The binder covered a largely nonpolar surface of the twitching motility protein PilT from Bacillota: two strands and the turn between them, an extended loop, and the helical stretch that followed. Arginines on one strand and glutamates around the helical stretch gave this surface charged edges.

Target sequence: MNQLAELLTKAFHQNASDIHLTVGSVPIFRIDGRLVPYKSNVIQPEDTKEMARSIVSDKLWERLEQEREIDLSHGIAGVSRFRVNIFYQRNNLSLAIRVIPIAIPSLEELELPEVLKK

The starting design was a helical minibinder of 84 residues: NNGRPLTDAEVFRIGKEVSDQIKDPETRKFLGWLLNEALERARKHKPEVFRALQRMSERQLRRYIRRYLRRLAEVNDIDLEFKQ

Co-folded model of the target and the binder:
Amino acid sequence: MNQLAELLTKAFHQNASDIHLTVGSVPIFRIDGRLVPYKSNVIQPEDTKEMARSIVSDKLWERLEQEREIDLSHGIAGVSRFRVNIFYQRNNLSLAIRVIPIAIPSLEELELPEVLKK
Amino acid sequence: NNGRPLTDAEVFRIGKEVSDQIKDPETRKFLGWLLNEALERARKHKPEVFRALQRMSERQLRRYIRRYLRRLAEVNDIDLEFKQ
């Protein structure tokens, strides 16, 4: 599990709604509306770059470099789905991440010829 | 399947074979996990729904699972593409 996946997994299990990753501070989780520092080393420029690289395609990376900001969806199997905003702040990357509840519709909600007939 | 119902194992195997056709590796892992969760929930808690899947031909079940994977992707705001 990479650095970002570890952080997101830990945030999810602490019931965080948001994760903020900015150079110069520790990771910040939003839990029950409060900002909670995550006990770790202070985030360095290489950390946010590596974390962003772990989830951003080459095409989206080009867009990030041109527009200085991107928004994407990211899922971790066994954990949850996340809305990730990545942007430059004083020439360093920052990540603002929201935990999104997953949805698993019931199988019978689709039109199945055999299921629908019953 | 020559008119016999598919076994539990065959349903899950076909599910994996279809999800393995997802182009992007990360999407494949995530939607594959959700598909297995949906199938397990049906097997445990909605046996009549699961039996309806078992009565399909393999071709019918693959088509259904592809449609269901598209629904899973839609409700979770995931871009989904299959190989070929």
């Amino acid at each position: 599990m990479n650095q970002l996946a570890e952080l997101l997994t830990k945030a999810f299990h602490q019931n965080a709604s948001d994760i903020h990753l900015t150079v110069g501070s520790v990771p910040i989780f939003r839990i029950d509306g409060r900002l909670v520092p995550y006990k770790s080393n202070v985030i360095q420029p290489e950390d946010t770059k590596e974390m962003a690289r772990s989830i951003v395609s080459d095409k989206l990376w080009e867009r990030l470099e041109q527009e200085r900001e991107i928004d994407l969806s990211h899922g971790i199997a066994g954990v949850s789905r996340f809305r990730v905003n990545i942007f430059y702040q004083r020439n360093n990357l920052s990540l603002a991440i929201r935990v999104i509840p997953i949805a698993i519709p019931s199988l019978e909600e689709l039109e199945l010829p055999e299921v629908l007939k019953k | 399947n020559n008119g016999r119902p598919l076994t539990d194992a065959e349903v899950f195997r076909i599910g994996k074979e279809v999800s393995d056709q997802i182009k992007d590796p990360e999407t494949r892992k995530f939607l594959g996990w959700l598909l297995n969760e949906a199938l397990e929930r049906a097997r445990k808690h909605k046996p009549e729904v699961f039996r309806a899947l078992q009565r399909m031909s393999e071709r019918q079940l693959r088509r259904y699972i592809r449609r269901y994977l598209r629904r899973l992707a839609e409700v979770n705001d995931i871009d989904l593409e299959f190989k070929q």

Every structure and outcome described here came from computation, and no affinity was measured. Each candidate carried a few swaps in the binder and was compared with the template, the best design up to that point.

## Candidate 1

With p.Arg67Tyr + p.Tyr68Val, the predicted association with the target seemed to hold. In the binder's fourth helix, Tyr68 had hydrogen-bonded to the backbone of target Pro105 and lain against Pro105, Leu107 and Leu110, whereas valine reached only Leu107. The new Tyr67 bonded to the backbone of target Leu110 instead of Glu111, perhaps compensating. The starting design remained the template.

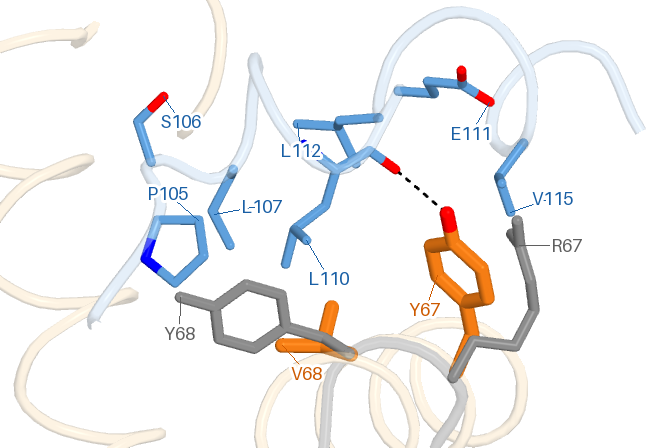
Close-up of p.Arg67Tyr + p.Tyr68Val, with old side chains gray, new ones orange, and target residues, including Pro105, Leu107 and Leu110, blue. Here and below, any dashes link polar atoms that lie close in one sampled model; a bond that most other predictions lack is treated as absent in the text.

## Candidate 2

As for p.Phe30Trp + p.Lys46Arg, the binder was predicted to end up binding worse. Tryptophan, in the second helix, met the same target residues as phenylalanine, including Gly75 and Ile76, so its larger ring found no new partner. Binder Arg46 kept the salt bridge to target Glu108 but no longer rested against it. These small changes did not clearly explain the decline.

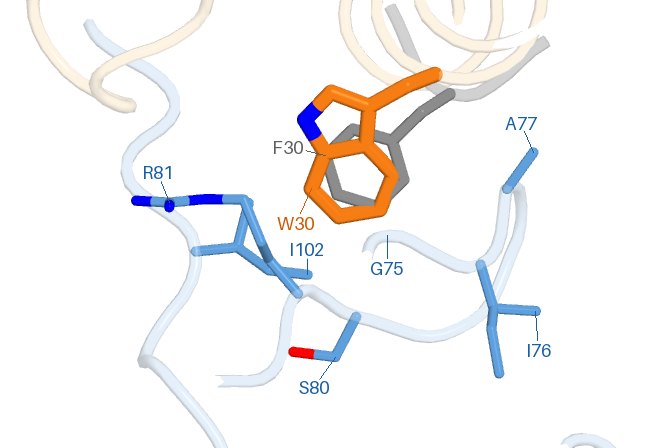
The p.Phe30Trp swap beside target Gly75, Ile76 and Arg81.

## Candidate 3

Making p.Trp33Asn + p.Val49His + p.Val75Met sent predicted binding down sharply, and the binder could not be placed reliably. Its Trp33 had covered the target's Ala77 to Val79 turn and Ile102, while its two valines had touched target Leu107 and Pro105, among others. Lost nonpolar coverage was a plausible cause, though no swap was isolated.

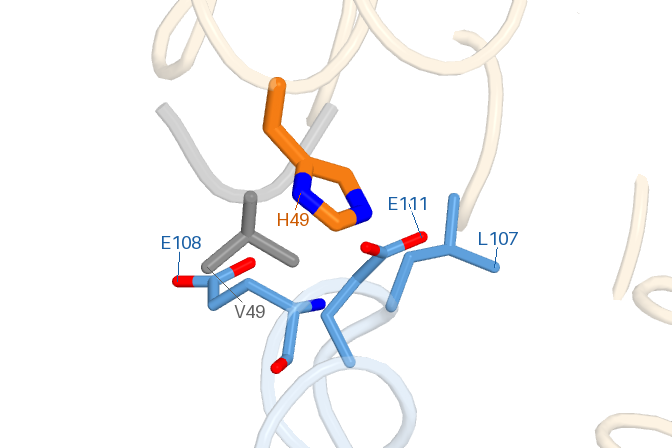
The p.Val49His swap near target Leu107, Glu108 and Glu111.

## Candidate 4

With p.Glu37Lys + p.Lys46Ala + p.Ile65Val, the modelled association improved, and this candidate became the template. Binder Lys37, in the second helix, lay against target Ile104 as glutamate had. Binder Ala46 gave up the salt bridge to target Glu108, and position 65 had no lasting target contact before or after. Lysine's longer hydrocarbon stem may have suited the isoleucine better, but the gain belonged to the three swaps together.

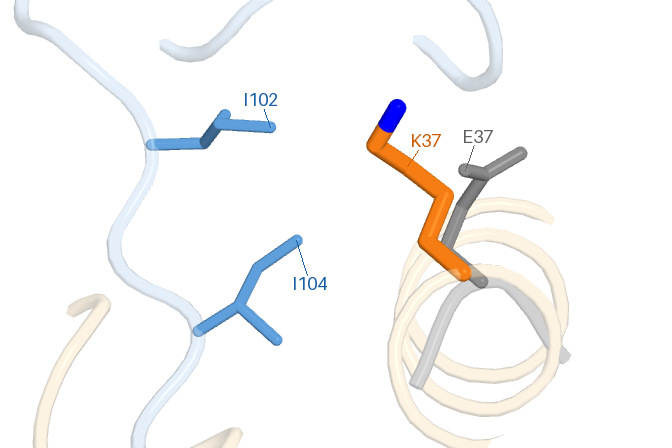
The p.Glu37Lys swap beside target Ile102 and Ile104.

## Candidate 5

As for p.Lys37Glu + p.Val49Thr, the binder came out with weaker computed binding. The restored glutamate still touched target Ile104. In the third helix, threonine gained a hydrogen bond to target Glu108 but lost valine's contact with Leu107. Either the charge reversal or the trade of nonpolar packing for a polar bond could have been responsible.

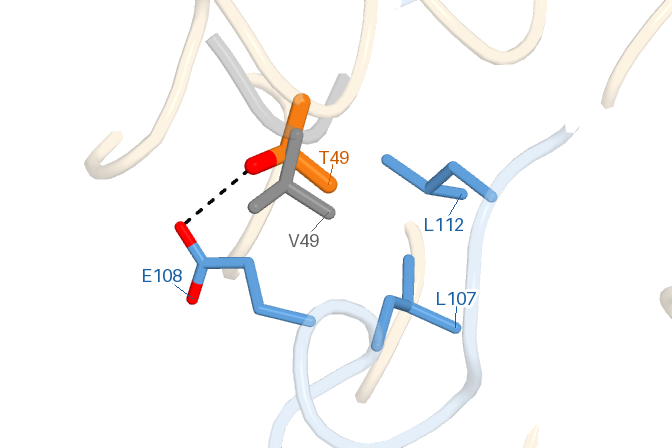
The p.Val49Thr swap with target Leu107, Glu108 and Leu112.

## Candidate 6

When p.Tyr64Phe + p.Arg67Met were made, predicted binding stayed about level, and the template was kept. Lacking a hydroxyl, binder Phe64 lost the hydrogen bond to the backbone of target Leu107, yet its ring nestled among Leu107, Leu110 and Leu112. Binder Arg67 had only grazed the target, so methionine had little to lose. The ring at position 64 appeared to matter more than its hydroxyl.

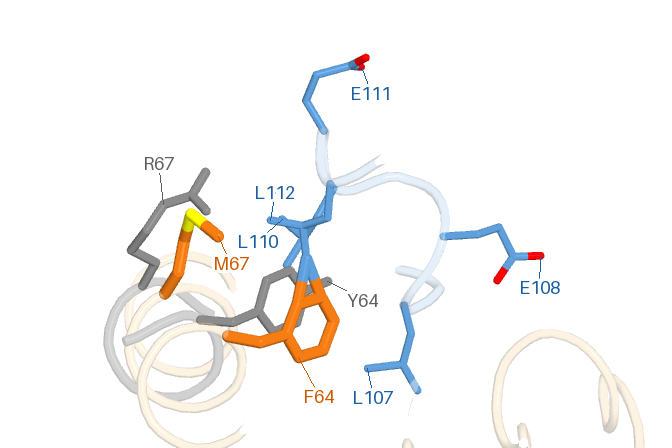
The p.Tyr64Phe + p.Arg67Met swaps near target Leu107, Leu110 and Leu112.

## Candidate 7

With p.Ala38Gly + p.His45Gly + p.Tyr64Phe, the computed association seemed to hold, leaving the template unchanged. Binder Gly38 skimmed target Ile104 and Leu107 as alanine had, and position 45 stayed out of steady contact. Phenylalanine again gave up the hydrogen bond while lying against the target's leucines.

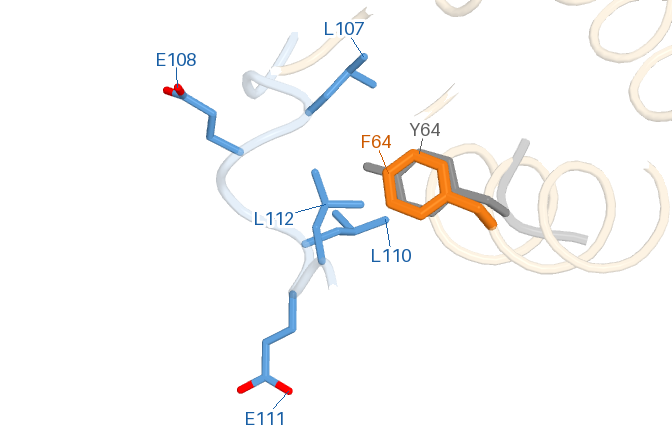
The p.Tyr64Phe swap among target Leu107, Leu110 and Leu112.

## Candidate 8

As for p.Ala52Met + p.Leu53Met + p.Tyr68Trp, the binder ended up binding far worse in the prediction. Its Met52 added contact with target Val115, while its Met53 found no steady partner. Tryptophan left target Pro105 and bonded to the backbone of Leu110 instead, and binder Tyr64 lost its own backbone bond. The bulkier ring may have disturbed the seating of the fourth helix.

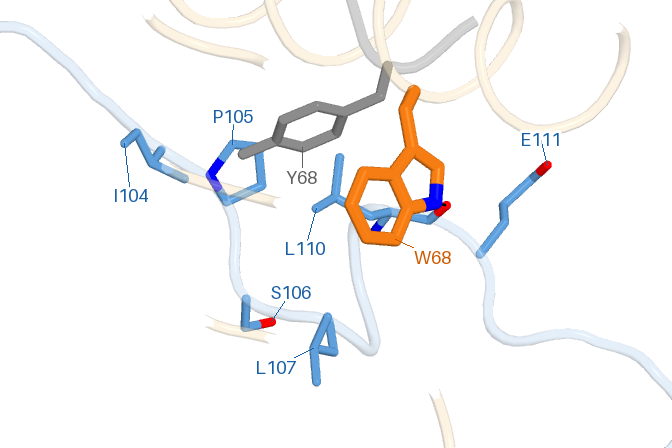
The p.Tyr68Trp swap beside target Pro105, Leu107 and Leu110.

## Candidate 9

Making p.Leu34Trp + p.Tyr68Leu drove expected binding far down and left no trustworthy model of the complex. Binder Leu34 had fitted against target Ile102 and Ile104, where tryptophan may have been too large. Leucine at position 68 could not supply tyrosine's hydrogen bond, although candidate 1 had tolerated losing it.

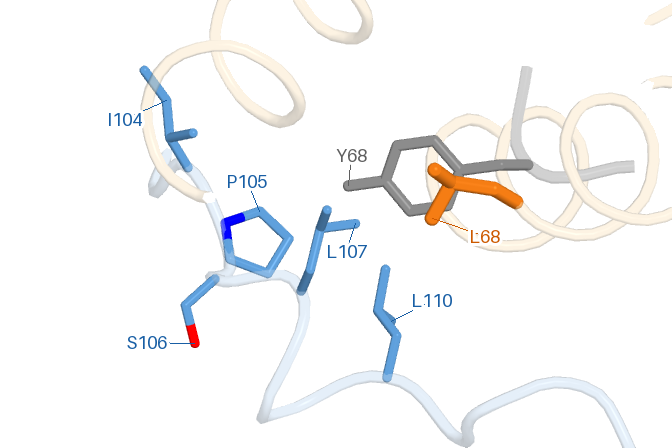
The p.Tyr68Leu swap near target Pro105, Leu107 and Leu110.

## Candidate 10

With p.Phe30His + p.Leu39Phe + p.Tyr68Ile, the predicted association deteriorated greatly, and no dependable arrangement emerged. Binder Phe30 had covered a patch including target Gly75, Ile76 and Ile102, which the more polar histidine might have suited poorly. Binder Leu39 had only brushed target Leu107, and position 68 lost its aromatic ring. Their separate effects could not be resolved.

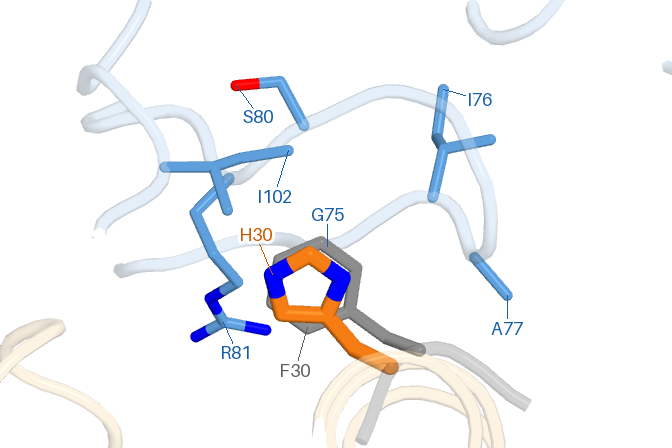
The p.Phe30His swap with target Gly75, Ile76 and Ile102.

## Candidate 11

As for p.Ala38His + p.Tyr64Phe, the binder was predicted to bind far worse, and its position on the target became uncertain. Since candidates 6 and 7 had tolerated binder Phe64, suspicion fell on the histidine. Binder Ala38 had sat just beside target Ile104 and Leu107, probably with too little room for a polar ring.

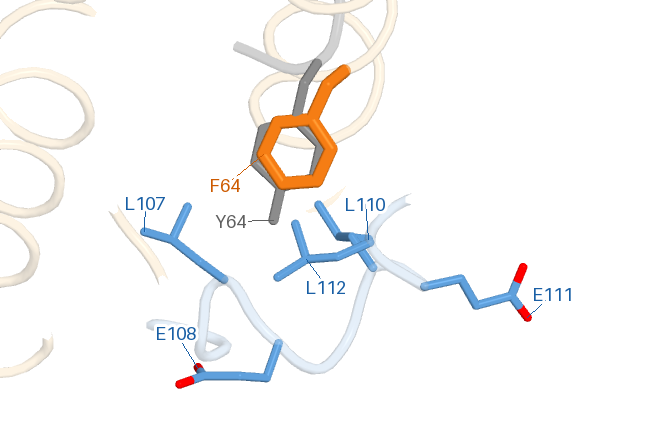
The p.Tyr64Phe swap beside target Leu107, Leu110 and Leu112.

## Candidate 12

When p.Lys29Glu + p.Ala46Arg + p.Val75Ala were made, computed binding stayed roughly put, as did the template. Binder Glu29 settled against target Ala77, and binder Arg46 formed a salt bridge with target Glu108. The smaller side chain at binder position 75 kept target Pro105 but lost Ala103. Gains and losses may have cancelled, or each may have mattered little.

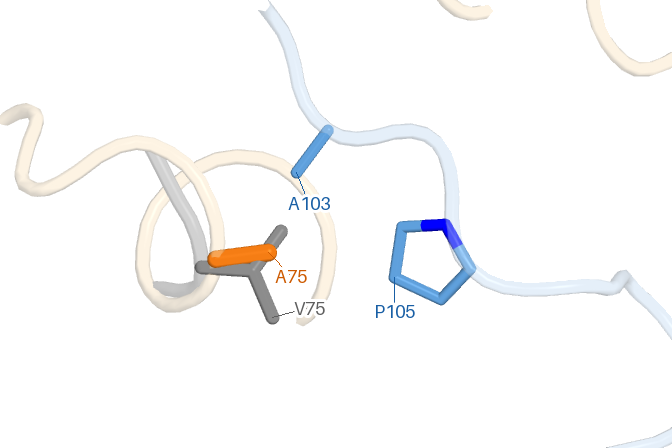
The p.Val75Ala swap near target Ala103 and Pro105.

## Candidate 13

With p.Leu39Phe + p.Asp77Glu, the predicted association improved, and both swaps were carried into a new template. Binder Phe39 rested on target Leu107, which leucine had scarcely reached. In the loop after the binder's fourth helix, Asp77 had touched target Ser73, whereas glutamate, one methylene longer, formed salt bridges with target Arg81 and Arg83. Extra reach plausibly helped at both sites, though neither swap was tested alone.

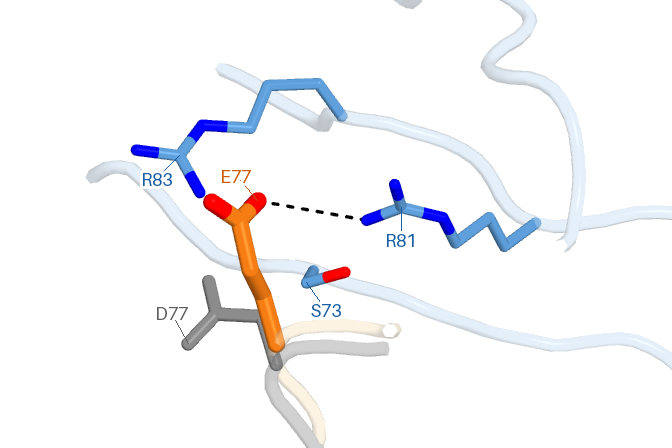
The p.Asp77Glu swap with target Ser73, Arg81 and Arg83.

## Candidate 14

As for p.Ala46Lys + p.Tyr64Phe, the binder was expected to bind about as well as before, and neither swap was kept. Lysine recovered the salt bridge to target Glu108, while phenylalanine kept the leucine contacts without the backbone bond. That bridge again brought no evident benefit, perhaps because water competes well for exposed charges.

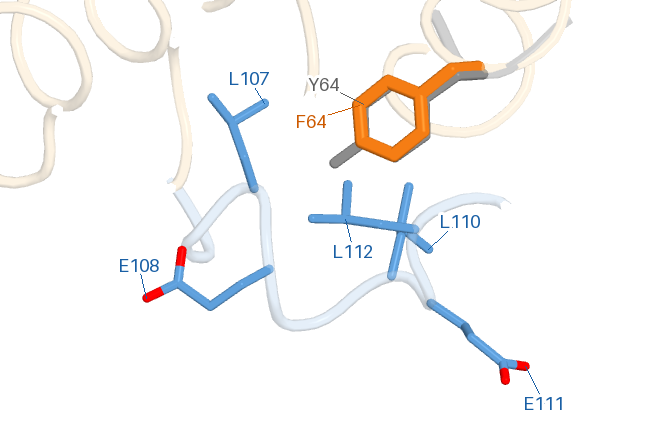
The p.Tyr64Phe swap near target Leu107, Glu108 and Leu110.

## Candidate 15

Making p.Trp33Met + p.Arg67Gln + p.Tyr68Met lowered predicted binding steeply, with no convincing placement of the binder. Flexible chains replaced both the ring over the target's turn and the ring beside target Pro105, while binder Arg67, which had touched target Leu110, was shortened. Losing two broad, rigid surfaces together was a likely explanation.

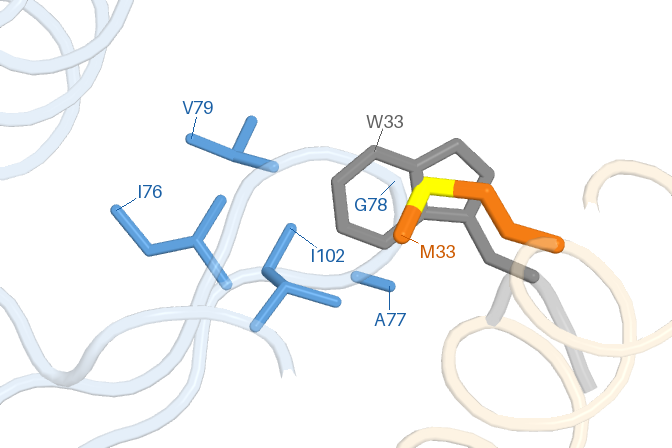
The p.Trp33Met swap beside target Ala77, Gly78, Val79 and Ile102.

## Candidate 16

With p.Ala38Leu + p.Tyr68Leu + p.Asn76Glu, the computed association deteriorated severely, and the complex could not be modelled with confidence. Binder Asn76 had hydrogen-bonded to target Arg81 and the backbone of Ala103, and glutamate's side chain lacks asparagine's hydrogen-bond donor. Crowding at binder position 38 and the missing ring at 68 could also have contributed.

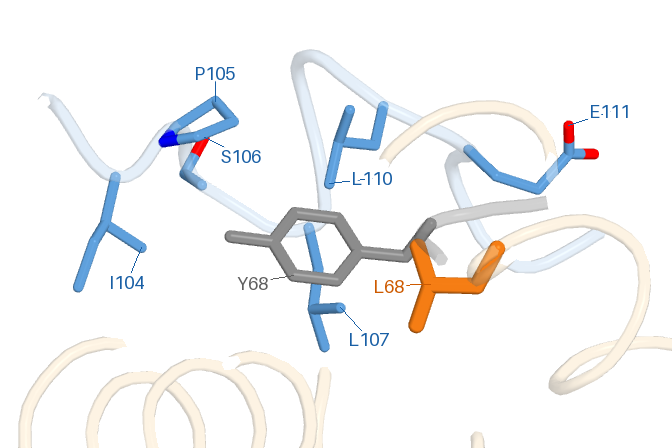
The p.Tyr68Leu swap with target Ile104, Pro105 and Leu107.

## Candidate 17

As for p.Ala52Thr + p.Val75Leu + p.Glu77Gly, the binder ended up binding worse in the model. Glycine removed the salt bridges to target Arg81 and Arg83, and leucine kept target Pro105 but lost Ala103. Threonine's closer contact with target Leu112 and Leu116 apparently did not make up the difference.

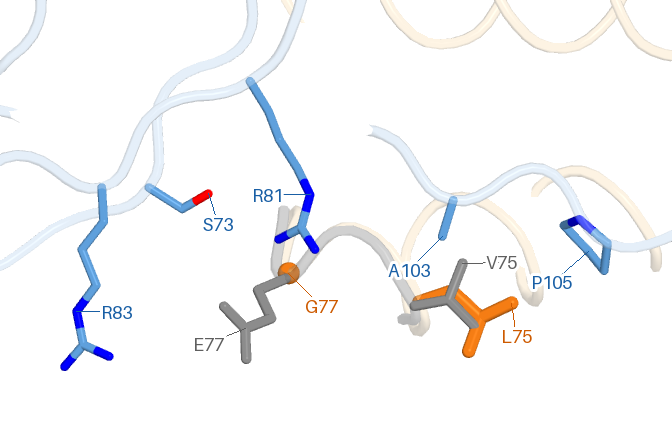
The p.Val75Leu + p.Glu77Gly swaps near target Arg81, Arg83, Ala103 and Pro105.

## Candidate 18

When p.Leu34Ile + p.Lys37Glu + p.Arg55Gln were made, predicted binding went down. Binder Ile34 preserved leucine's contacts, and position 55 shifted from target Leu116 to Val115. Binder Lys37 had lain across target Ile102 and Ile104, whereas glutamate only grazed Ile104. Together with candidates 4 and 5, this suggested a preference for lysine over glutamate here.

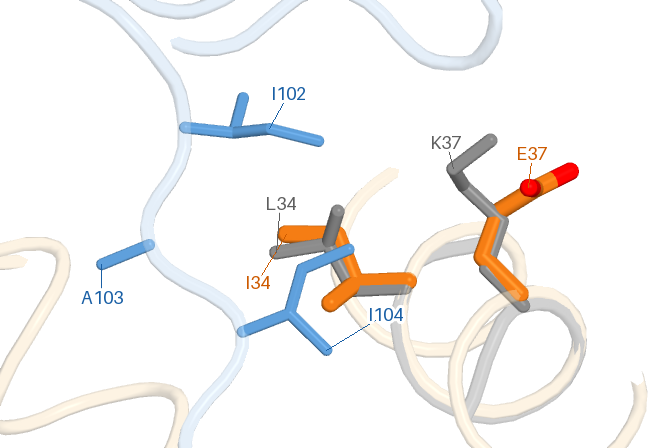
The p.Leu34Ile + p.Lys37Glu swaps beside target Ile102, Ala103 and Ile104.

## Candidate 19

With p.Lys29Glu + p.Arg41Ile + p.Glu77Gly, the modelled association seemed to deteriorate. Binder Glu29 touched target Ala77, as in candidate 12, but isoleucine hardly reached target Ile104, on which the longer arginine had rested. Glycine again abolished the salt bridges to target Arg81 and Arg83, supporting the inference that they were useful.

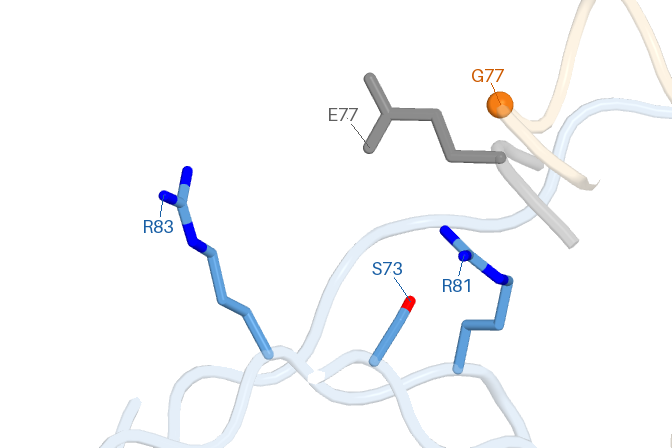
The p.Glu77Gly swap with target Ser73, Arg81 and Arg83.

## The best design and its lessons

Candidate 13 was the best overall, with far better predicted binding than the starting design and a confidently modelled interface. It carried p.Glu37Lys + p.Leu39Phe + p.Lys46Ala + p.Ile65Val + p.Asp77Glu.

Final sequence: NNGRPLTDAEVFRIGKEVSDQIKDPETRKFLGWLLNKAFERARKHAPEVFRALQRMSERQLRRYVRRYLRRLAEVNEIDLEFKQ

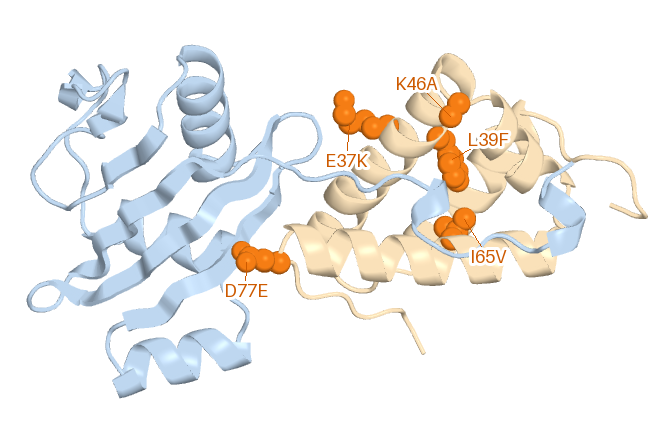
The whole final complex, with the target pale blue, the binder pale orange, and side chains that differ from the start as orange spheres.

The predictions favored a binder that kept the target's nonpolar surface covered. Aromatic rings at binder positions 30 and 33 lay over the target's turn and Ile102, while binder Leu34 and the stem of Lys37 covered target Ile102 and Ile104. Binder Phe39, Val49, Tyr64 and Tyr68 surrounded target Leu107, with phenylalanine serving about equally well at position 64. Among polar contacts, the favored design kept the backbone hydrogen bonds made by binder Tyr68 and Asn76 and placed a glutamate at 77 within reach of target Arg81 and Arg83. A salt bridge from binder position 46 appeared dispensable.

The predictions argued against bulky residues at binder position 38, glutamate at 37, glycine at 77, and loss of the tryptophan at 33. Replacing binder Tyr68 accompanied a large decline in every case except valine paired with a new tyrosine at 67. Because swaps always came in groups, these preferences remained inferences, but together they favored retaining the aromatic rings, keeping position 38 small, and offering an acidic side chain long enough to meet the target's arginines.